The target is a VIT domain-containing protein from Jeotgalibacillus, possibly a single domain of it.

Target sequence: MMNEPWFLAILDTRAYEYEHYRYSVCFINQSDEIITGIEYTAKGSIKAYNRTLSEAEERRSLGELKPQYVVEIEHIPKNGFIEDMSYTFTIRIGDRTEEITYIVPKNLSGAAYSLFDLPVVQQRGYIFPPNRPDTGVK

Starting nanobody, numbered sequentially rather than by an antibody scheme: QLQLVESGGGLVQAGGSLRLSCTASGSTSNMGWFRQGPGKEREFVASILVVNDNTYYVDSVKGRFTISRDNAKNTLYLQMNSLKSEDTAVYYCAARSEVISNPNPHWGKGTRVTVSS

Modelled complex:
């Protein structure tokens, strides 16, 4: 899991004064390549300061993500993961495109919790295995 | 070092409006507003994620306050409508850099908002 060039992480922020939320949903570019375009959709429900995301939402554009950079896409309060969430990213790297899906389990429970120091943010968090729809063609 | 400069505070009658601004000197991953009323601890008001403009509000300001951002100017706004006396506070802009390392946010000096009855 630690050798993926880019991945979704849930950062645990409980040590911070800026703590109106517990978790930060982040996409991390751990590669040496520029992601020249990144979009995502999210499916499922979360509770985030009177936001409830339900069903598939419109595609959200995040723009460019430089090598060794992180973007925050959602702030989640304690107990805010009320359903399994599916995050599907479409990323452009040069002339190629990849589509990757991550499943974040309800309550973060029942998942294999992987707390480790993340290279670009030096915080503990959870990471999830990627699911690529065209994984049989390499 | 990231610098945050607030403006727009002042004296306003209850029911009135003010717009606060905060300009950041560099890139940020999130920005927000906090406030500290007389004899109170600093409390969260509103925040926004830079990449997608997702917004978050404390319950007491929903429907009255709107946070927004101008990405080209690297400037955060708080539109405050239907102001009440309990909104009287020093309002602080806060931000984290575009790389979330070492978790302490950067804080502005604050701008004072006084709501008179």
């Amino acid at each position: 899991m630690m050798n993926e060039p880019w991945f979704l992480a849930i950062l645990d922020t409980r040590a911070y004064e800026y703590e109106h939320y517990r978790y930060s949903v982040c996409f991390i570019n751990q590669s040496d390549e520029i992601i020249t375009g990144i979009e995502y959709t999210a499916k499922g429900s979360i509770k985030a300061y009177n936001r409830t995301l339900s069903e598939a939402e419109e595609r959200r554009s995040l723009g460019e993500l430089k090598p060794q950079y992180v973007v925050e896409i959602e702030h989640i309060p304690k107990n805010g993961f009320i359903e399994d969430m599916s995050y599907t990213f479409t990323i452009r790297i040069g002339d190629r495109t990849e589509e990757i899906t991550y499943i974040v389990p309800k309550n973060l429970s029942g998942a294999a919790y992987s707390l480790f120091d993340l290279p670009v943010v030096q915080q503990r968090g959870y990471i999830f295995p990627p699911n690529r729809p065209d994984t049989g063609v390499k | 070092q990231l610098q945050l400069v607030e403006s727009g505070g002042g004296l306003v009658q209850a029911g009135g409006s003010l717009r606060l601004s905060c300009t950041a000197s560099g890139s940020t991953s999130n920005m927000g507003w906090f406030r500290q009323g007389p004899g109170k601890e600093r409390e969260f008001v509103a925040s926004i994620l830079v990449v997608n403009d997702n917004t978050y509000y404390v319950d007491s300001v929903k429907g009255r306050f709107t946070i927004s951002r101008d990405n080209a100017k690297n400037t955060l706004y708080l539109q405050m409508n239907s102001l009440k006396s309990e909104d009287t506070a020093v309002y602080y802009c806060a931000a984290r850099s575009e790389v979330i390392s070492n978790p302490n946010p950067h804080w502005g000096k604050g701008t004072r908002v006084t709501v008179s009855s």

All structures and changes in binding described here are computed predictions, not measurements.

What happens when the binder takes the swap V99N?

Predicted binding is improved over the starting design. Valine rests against target Y69, whereas asparagine has no lasting partner at this stage, and elsewhere binder Y56 settles against target E74. The contacts at position 99 do not explain the gain, though a polar side chain may suit a partly exposed spot. V99N is carried forward.

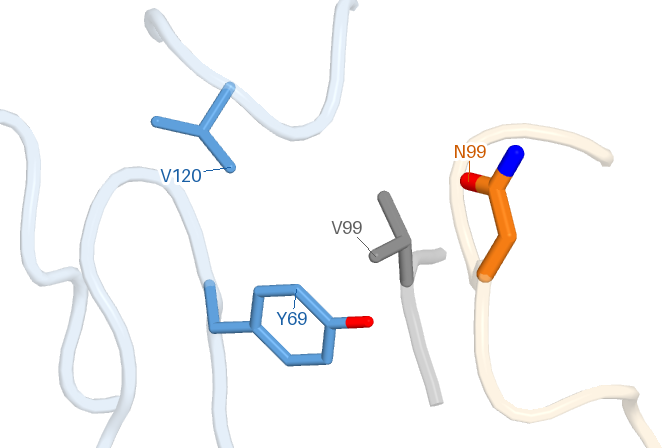
V99N beside target Y69 and V120, with the old side chain in gray, the new one in orange and target residues in blue. Only one of the repeated predictions is pictured each time, with dashes for its possible hydrogen bonds; the text follows the consensus of the predictions, so the two can differ.

How does N54S compare with the best design so far?

It sharply reduces predicted binding. Binder N54 lies against target R51 and hydrogen-bonds to R51, R60, E74 and the backbone of I73. With serine, the binder cannot be placed reliably on the target. An amide can donate and accept hydrogen bonds in several directions, and the shorter hydroxyl probably cannot span the same partners. N54 stays.

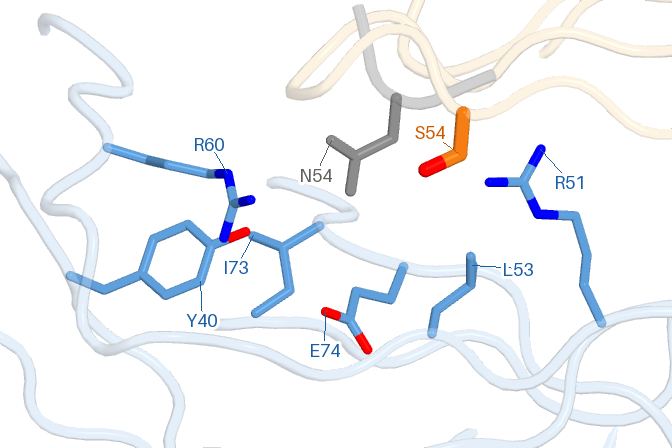
N54S among target Y40, R51, R60, I73 and E74.

What does S29F do?

Predicted binding is greatly reduced. The hydroxyl of binder S29 forms a hydrogen bond with target E72, and the phenylalanine variant has no dependable bound structure. The ring cannot replace that bond, and it may also crowd the acidic side chain. Serine is retained.

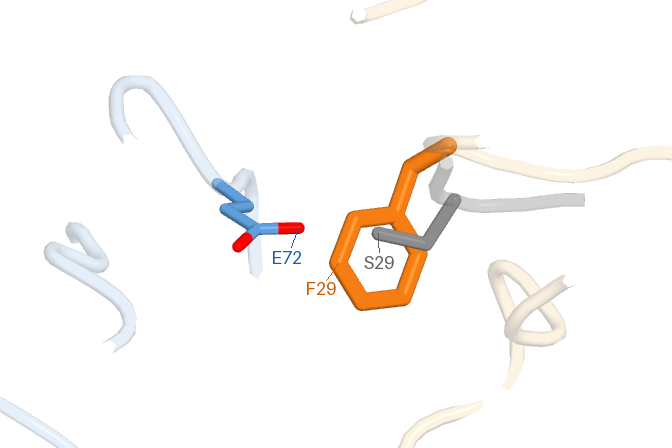
S29F shown with target E72.

How does the binder respond to L49S?

The result is a large reduction in predicted binding. Binder L49 lies along the target strand from E72 to H75, and with serine the docking becomes uncertain. Although this stretch is largely polar, its backbone and side-chain carbons offer a surface that leucine can cover and serine is probably too small to reach. The swap is dropped.

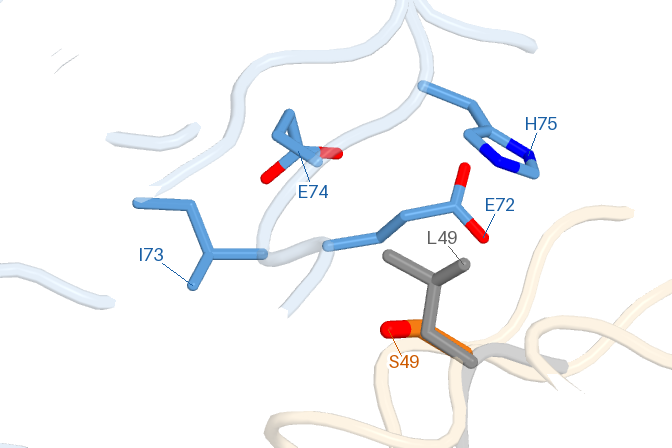
L49S, laid onto the earlier design's pose, beside target E72, I73, E74 and H75.

And what of S29Y?

Predicted binding is again much reduced, and no convincing complex emerges. Tyrosine has a hydroxyl, as serine does, but holds it at the far end of a ring. The hydrogen bond to target E72 therefore seems to need a donor close to the binder's backbone, or there is no room for the ring. S29 remains.

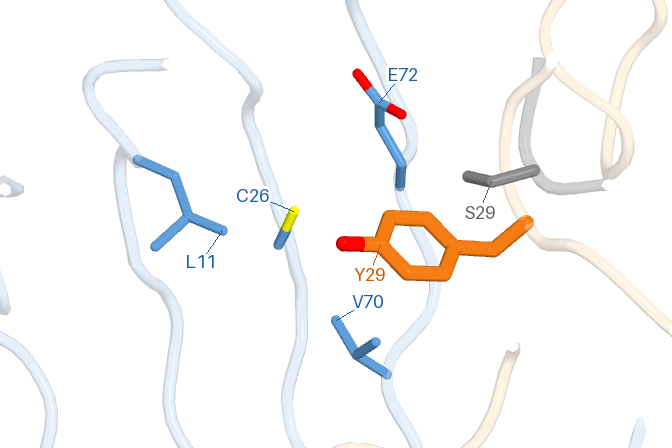
S29Y with target L11, C26, V70 and E72.

What is the effect of I100N?

This variant has far lower predicted binding. Binder I100 nestles against target V70, E72 and V121, while its backbone hydrogen-bonds to Q123. Asparagine leaves the binding mode unresolved. The two side chains are similar in size, so the likely cost is putting a polar amide against nonpolar valines. Isoleucine is kept.

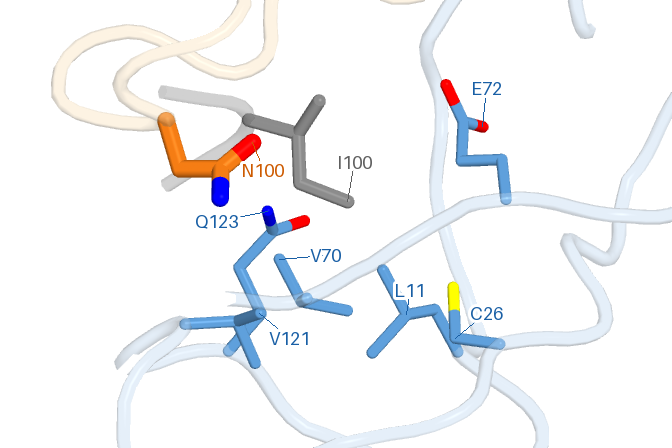
I100N, overlaid on the earlier design's pose, with target L11, V70, E72, V121 and Q123.

How does Y56A fare?

Predicted binding is severely reduced. Binder Y56 touches target A48, Y49, R51, E74 and H75, and it hydrogen-bonds to E74 and the backbone of H75. Alanine offers neither the broad ring nor the hydroxyl, which plausibly explains why the variant finds no clear seat on the target. This swap cannot show which feature matters more. Y56 stays.

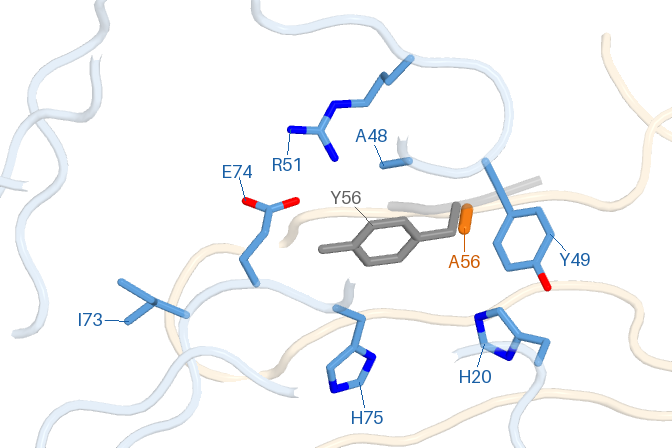
Y56A surrounded by target A48, Y49, R51, E74 and H75.

What follows from R96T?

A steep reduction in predicted binding follows. Binder R96 leans on target Y16 and hydrogen-bonds to Y21, whereas the threonine variant gives no trustworthy arrangement. Arginine combines a long reach with a flat, hydrogen-donating tip that suits tyrosines, and threonine is presumably too short to engage them. The swap is set aside.

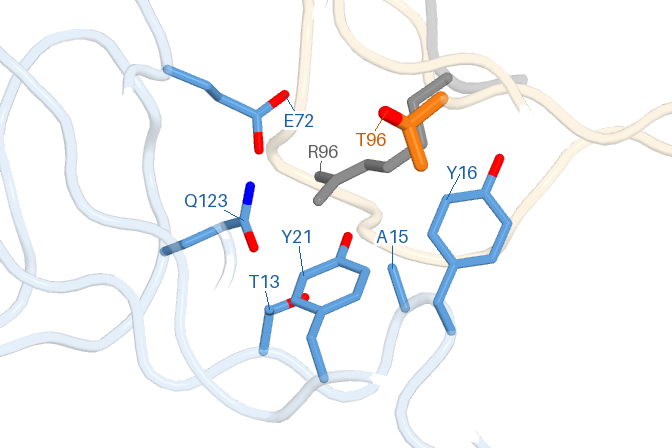
R96T, placed on the earlier design's pose, near target Y16, Y21, E72 and Q123.

Where does L49I leave the design?

Its predicted binding is improved. Isoleucine covers the same target residues as leucine, E72 through H75. Elsewhere, binder N99 now meets target Y69 and hydrogen-bonds to the backbone of Q68. Branching nearer the backbone may fit the strand more snugly and shift the binder a little, while preserving the nonpolar bulk that serine lacks. L49I joins V99N in the best design so far.

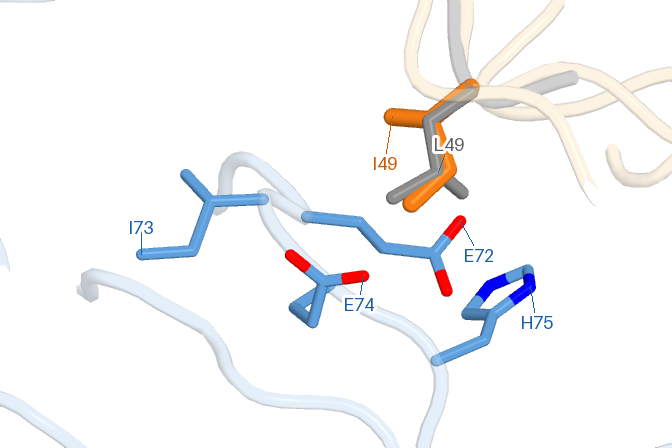
L49I alongside target E72, I73, E74 and H75.

What does E98V change?

It reduces predicted binding. Binder E98 rests on target Y69, but valine holds no persistent contact, and neighboring binder N99 loses its hold on both Y69 and the Q68 backbone. A short, branched side chain may fail to reach the tyrosine and so unsettle this part of the loop. E98 is retained.

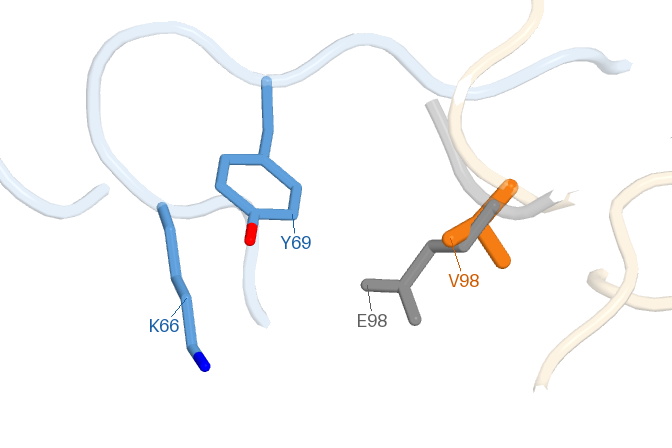
E98V with target K66 and Y69.

How does S29K turn out?

Predicted binding is reduced by a wide margin. Lysine could in principle form a salt bridge with target E72, the hydrogen-bond partner of binder S29, yet the variant has no well-defined position on the target. Phenylalanine, tyrosine and lysine differ chemically but are all much larger than serine, which suggests a size limit here. Serine stays.

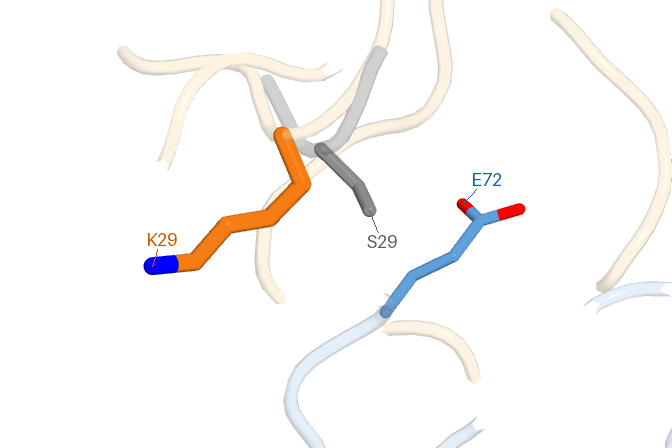
S29K next to target E72.

What comes of V51A?

Predicted binding is improved. Binder V51 presses against target L62 and V71, while alanine only grazes those two, S61 and E72. Lighter contact does not itself explain the gain. One possibility is that a smaller side chain lets the surrounding binder loop, which carries N52 and N54, sit more comfortably. The best design so far becomes L49I/V51A/V99N.

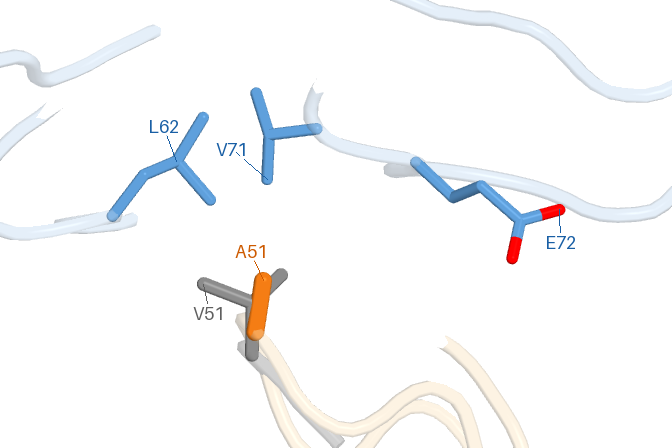
V51A near target L62, V71 and E72.

How does P105L affect the interface?

With leucine, predicted binding is reduced. Binder P105 touches both Y16 and Y18 of the target, and leucine keeps only Y18. Binder I100 gains target V121, but binder N99 loses Y69 and its hydrogen bonds to the backbone of Q68 and V70. Proline's ring suits aromatic faces, and its rigidity may also hold the loop in shape. P105 is kept.

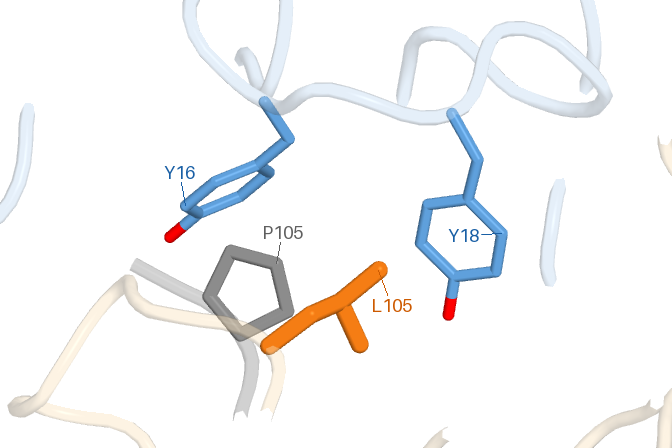
P105L beside target Y16 and Y18.

What about P103T?

Predicted binding is essentially unchanged. Either side chain sits against target Q123. Binder I100 picks up a contact with target V121, while binder R96 loses a salt bridge to target E19, and these shifts may offset each other. Proline seems dispensable here, but the swap brings no clear benefit and is not carried forward.

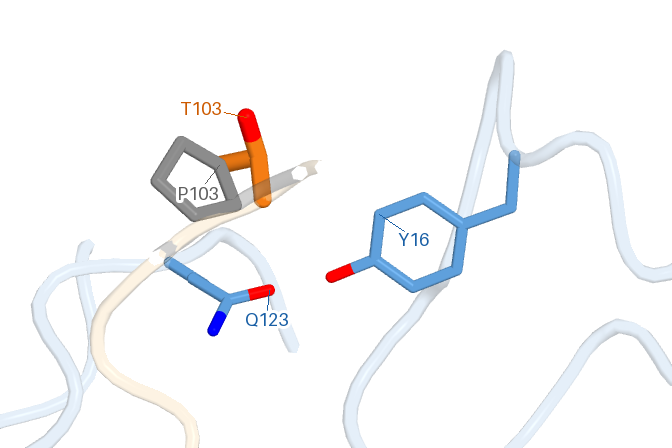
P103T with target Y16 and Q123.

What happens with E98W?

The swap leaves predicted binding about the same. In place of glutamate's contact with target Y69, tryptophan spreads over L11, T13, V70, E72 and Q123 and hydrogen-bonds to E72. Binder N30 and P103 also gain contacts, with target E72 and Q122 respectively. However, the hydrogen bonds from binder S29 to target E72 and from binder N99 to the Q68 backbone disappear, and binder I100 leaves target V70. The large ring apparently trades old interactions for new ones, and E98 stays.

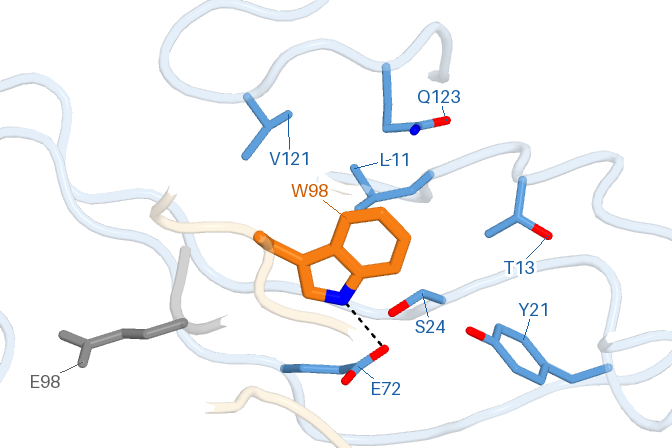
E98W, with the old binder laid onto the new pose, among target L11, T13, E72 and Q123.

How does N99V perform in the best design so far?

Predicted binding is reduced. Valine, the starting residue, still touches target Y69 but cannot make asparagine's hydrogen bonds to the backbone of Q68 and V70. The salt bridge from binder R96 to target E19 is lost too. Asparagine is thus favored in two sequence backgrounds, here probably because its amide satisfies exposed backbone groups on the target strand. N99 remains.

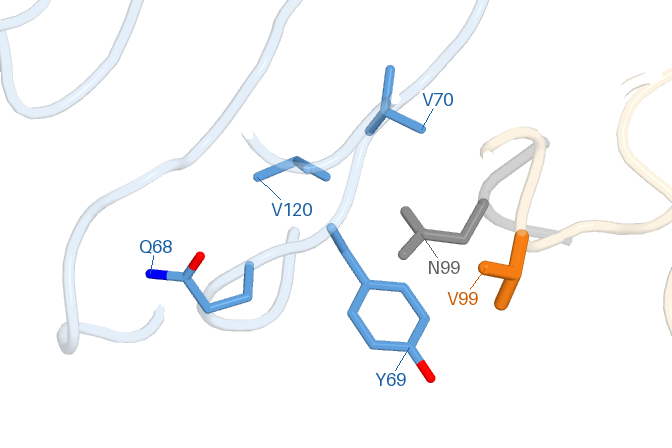
N99V beside target Q68, Y69, V70 and V120.

Which design comes out best overall?

It is L49I/V51A/V99N, with greatly improved predicted binding relative to the start and a confidently modelled interface.

Its sequence: QLQLVESGGGLVQAGGSLRLSCTASGSTSNMGWFRQGPGKEREFVASIIVANDNTYYVDSVKGRFTISRDNAKNTLYLQMNSLKSEDTAVYYCAARSENISNPNPHWGKGTRVTVSS

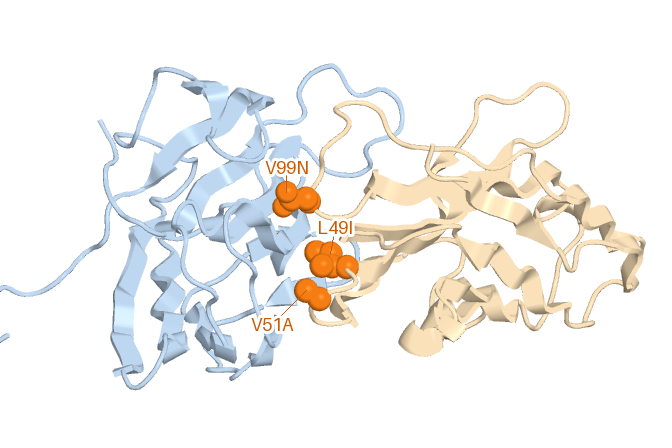
The whole final complex, with the target in pale blue, the binder in pale orange and the side chains that differ from the start as orange spheres.

What does this target want from a binder?

The predictions favor a binder that both covers and hydrogen-bonds to the target strand from Q68 to H75. Nonpolar cover comes from isoleucine at binder position 49, over E72 to H75, and at position 100, against L11, V70 and E72. Hydrogen bonds come from a small serine at 29, an asparagine at 54 linking R60 with I73 and E74, and an asparagine at 99 facing the strand's backbone. Tyrosine at 56 supplies both kinds of contact. Binder N30 and N52 also bond to this strand, though no variant tests them.

Beside the strand, the target loop around Y16 to Y21 is best served in these models by a long, positive arginine at binder position 96 and a proline at 105. Alanine is preferred to valine at 51. Position 103 accepts proline or threonine, and 98 accepts glutamate or tryptophan but does less well with valine.

The predictions argue most strongly against large side chains at 29, shortened ones at 54, 56 or 96, and polar replacements such as serine at 49 or asparagine at 100. They also suggest that added contact is of little use when it displaces interactions already in place.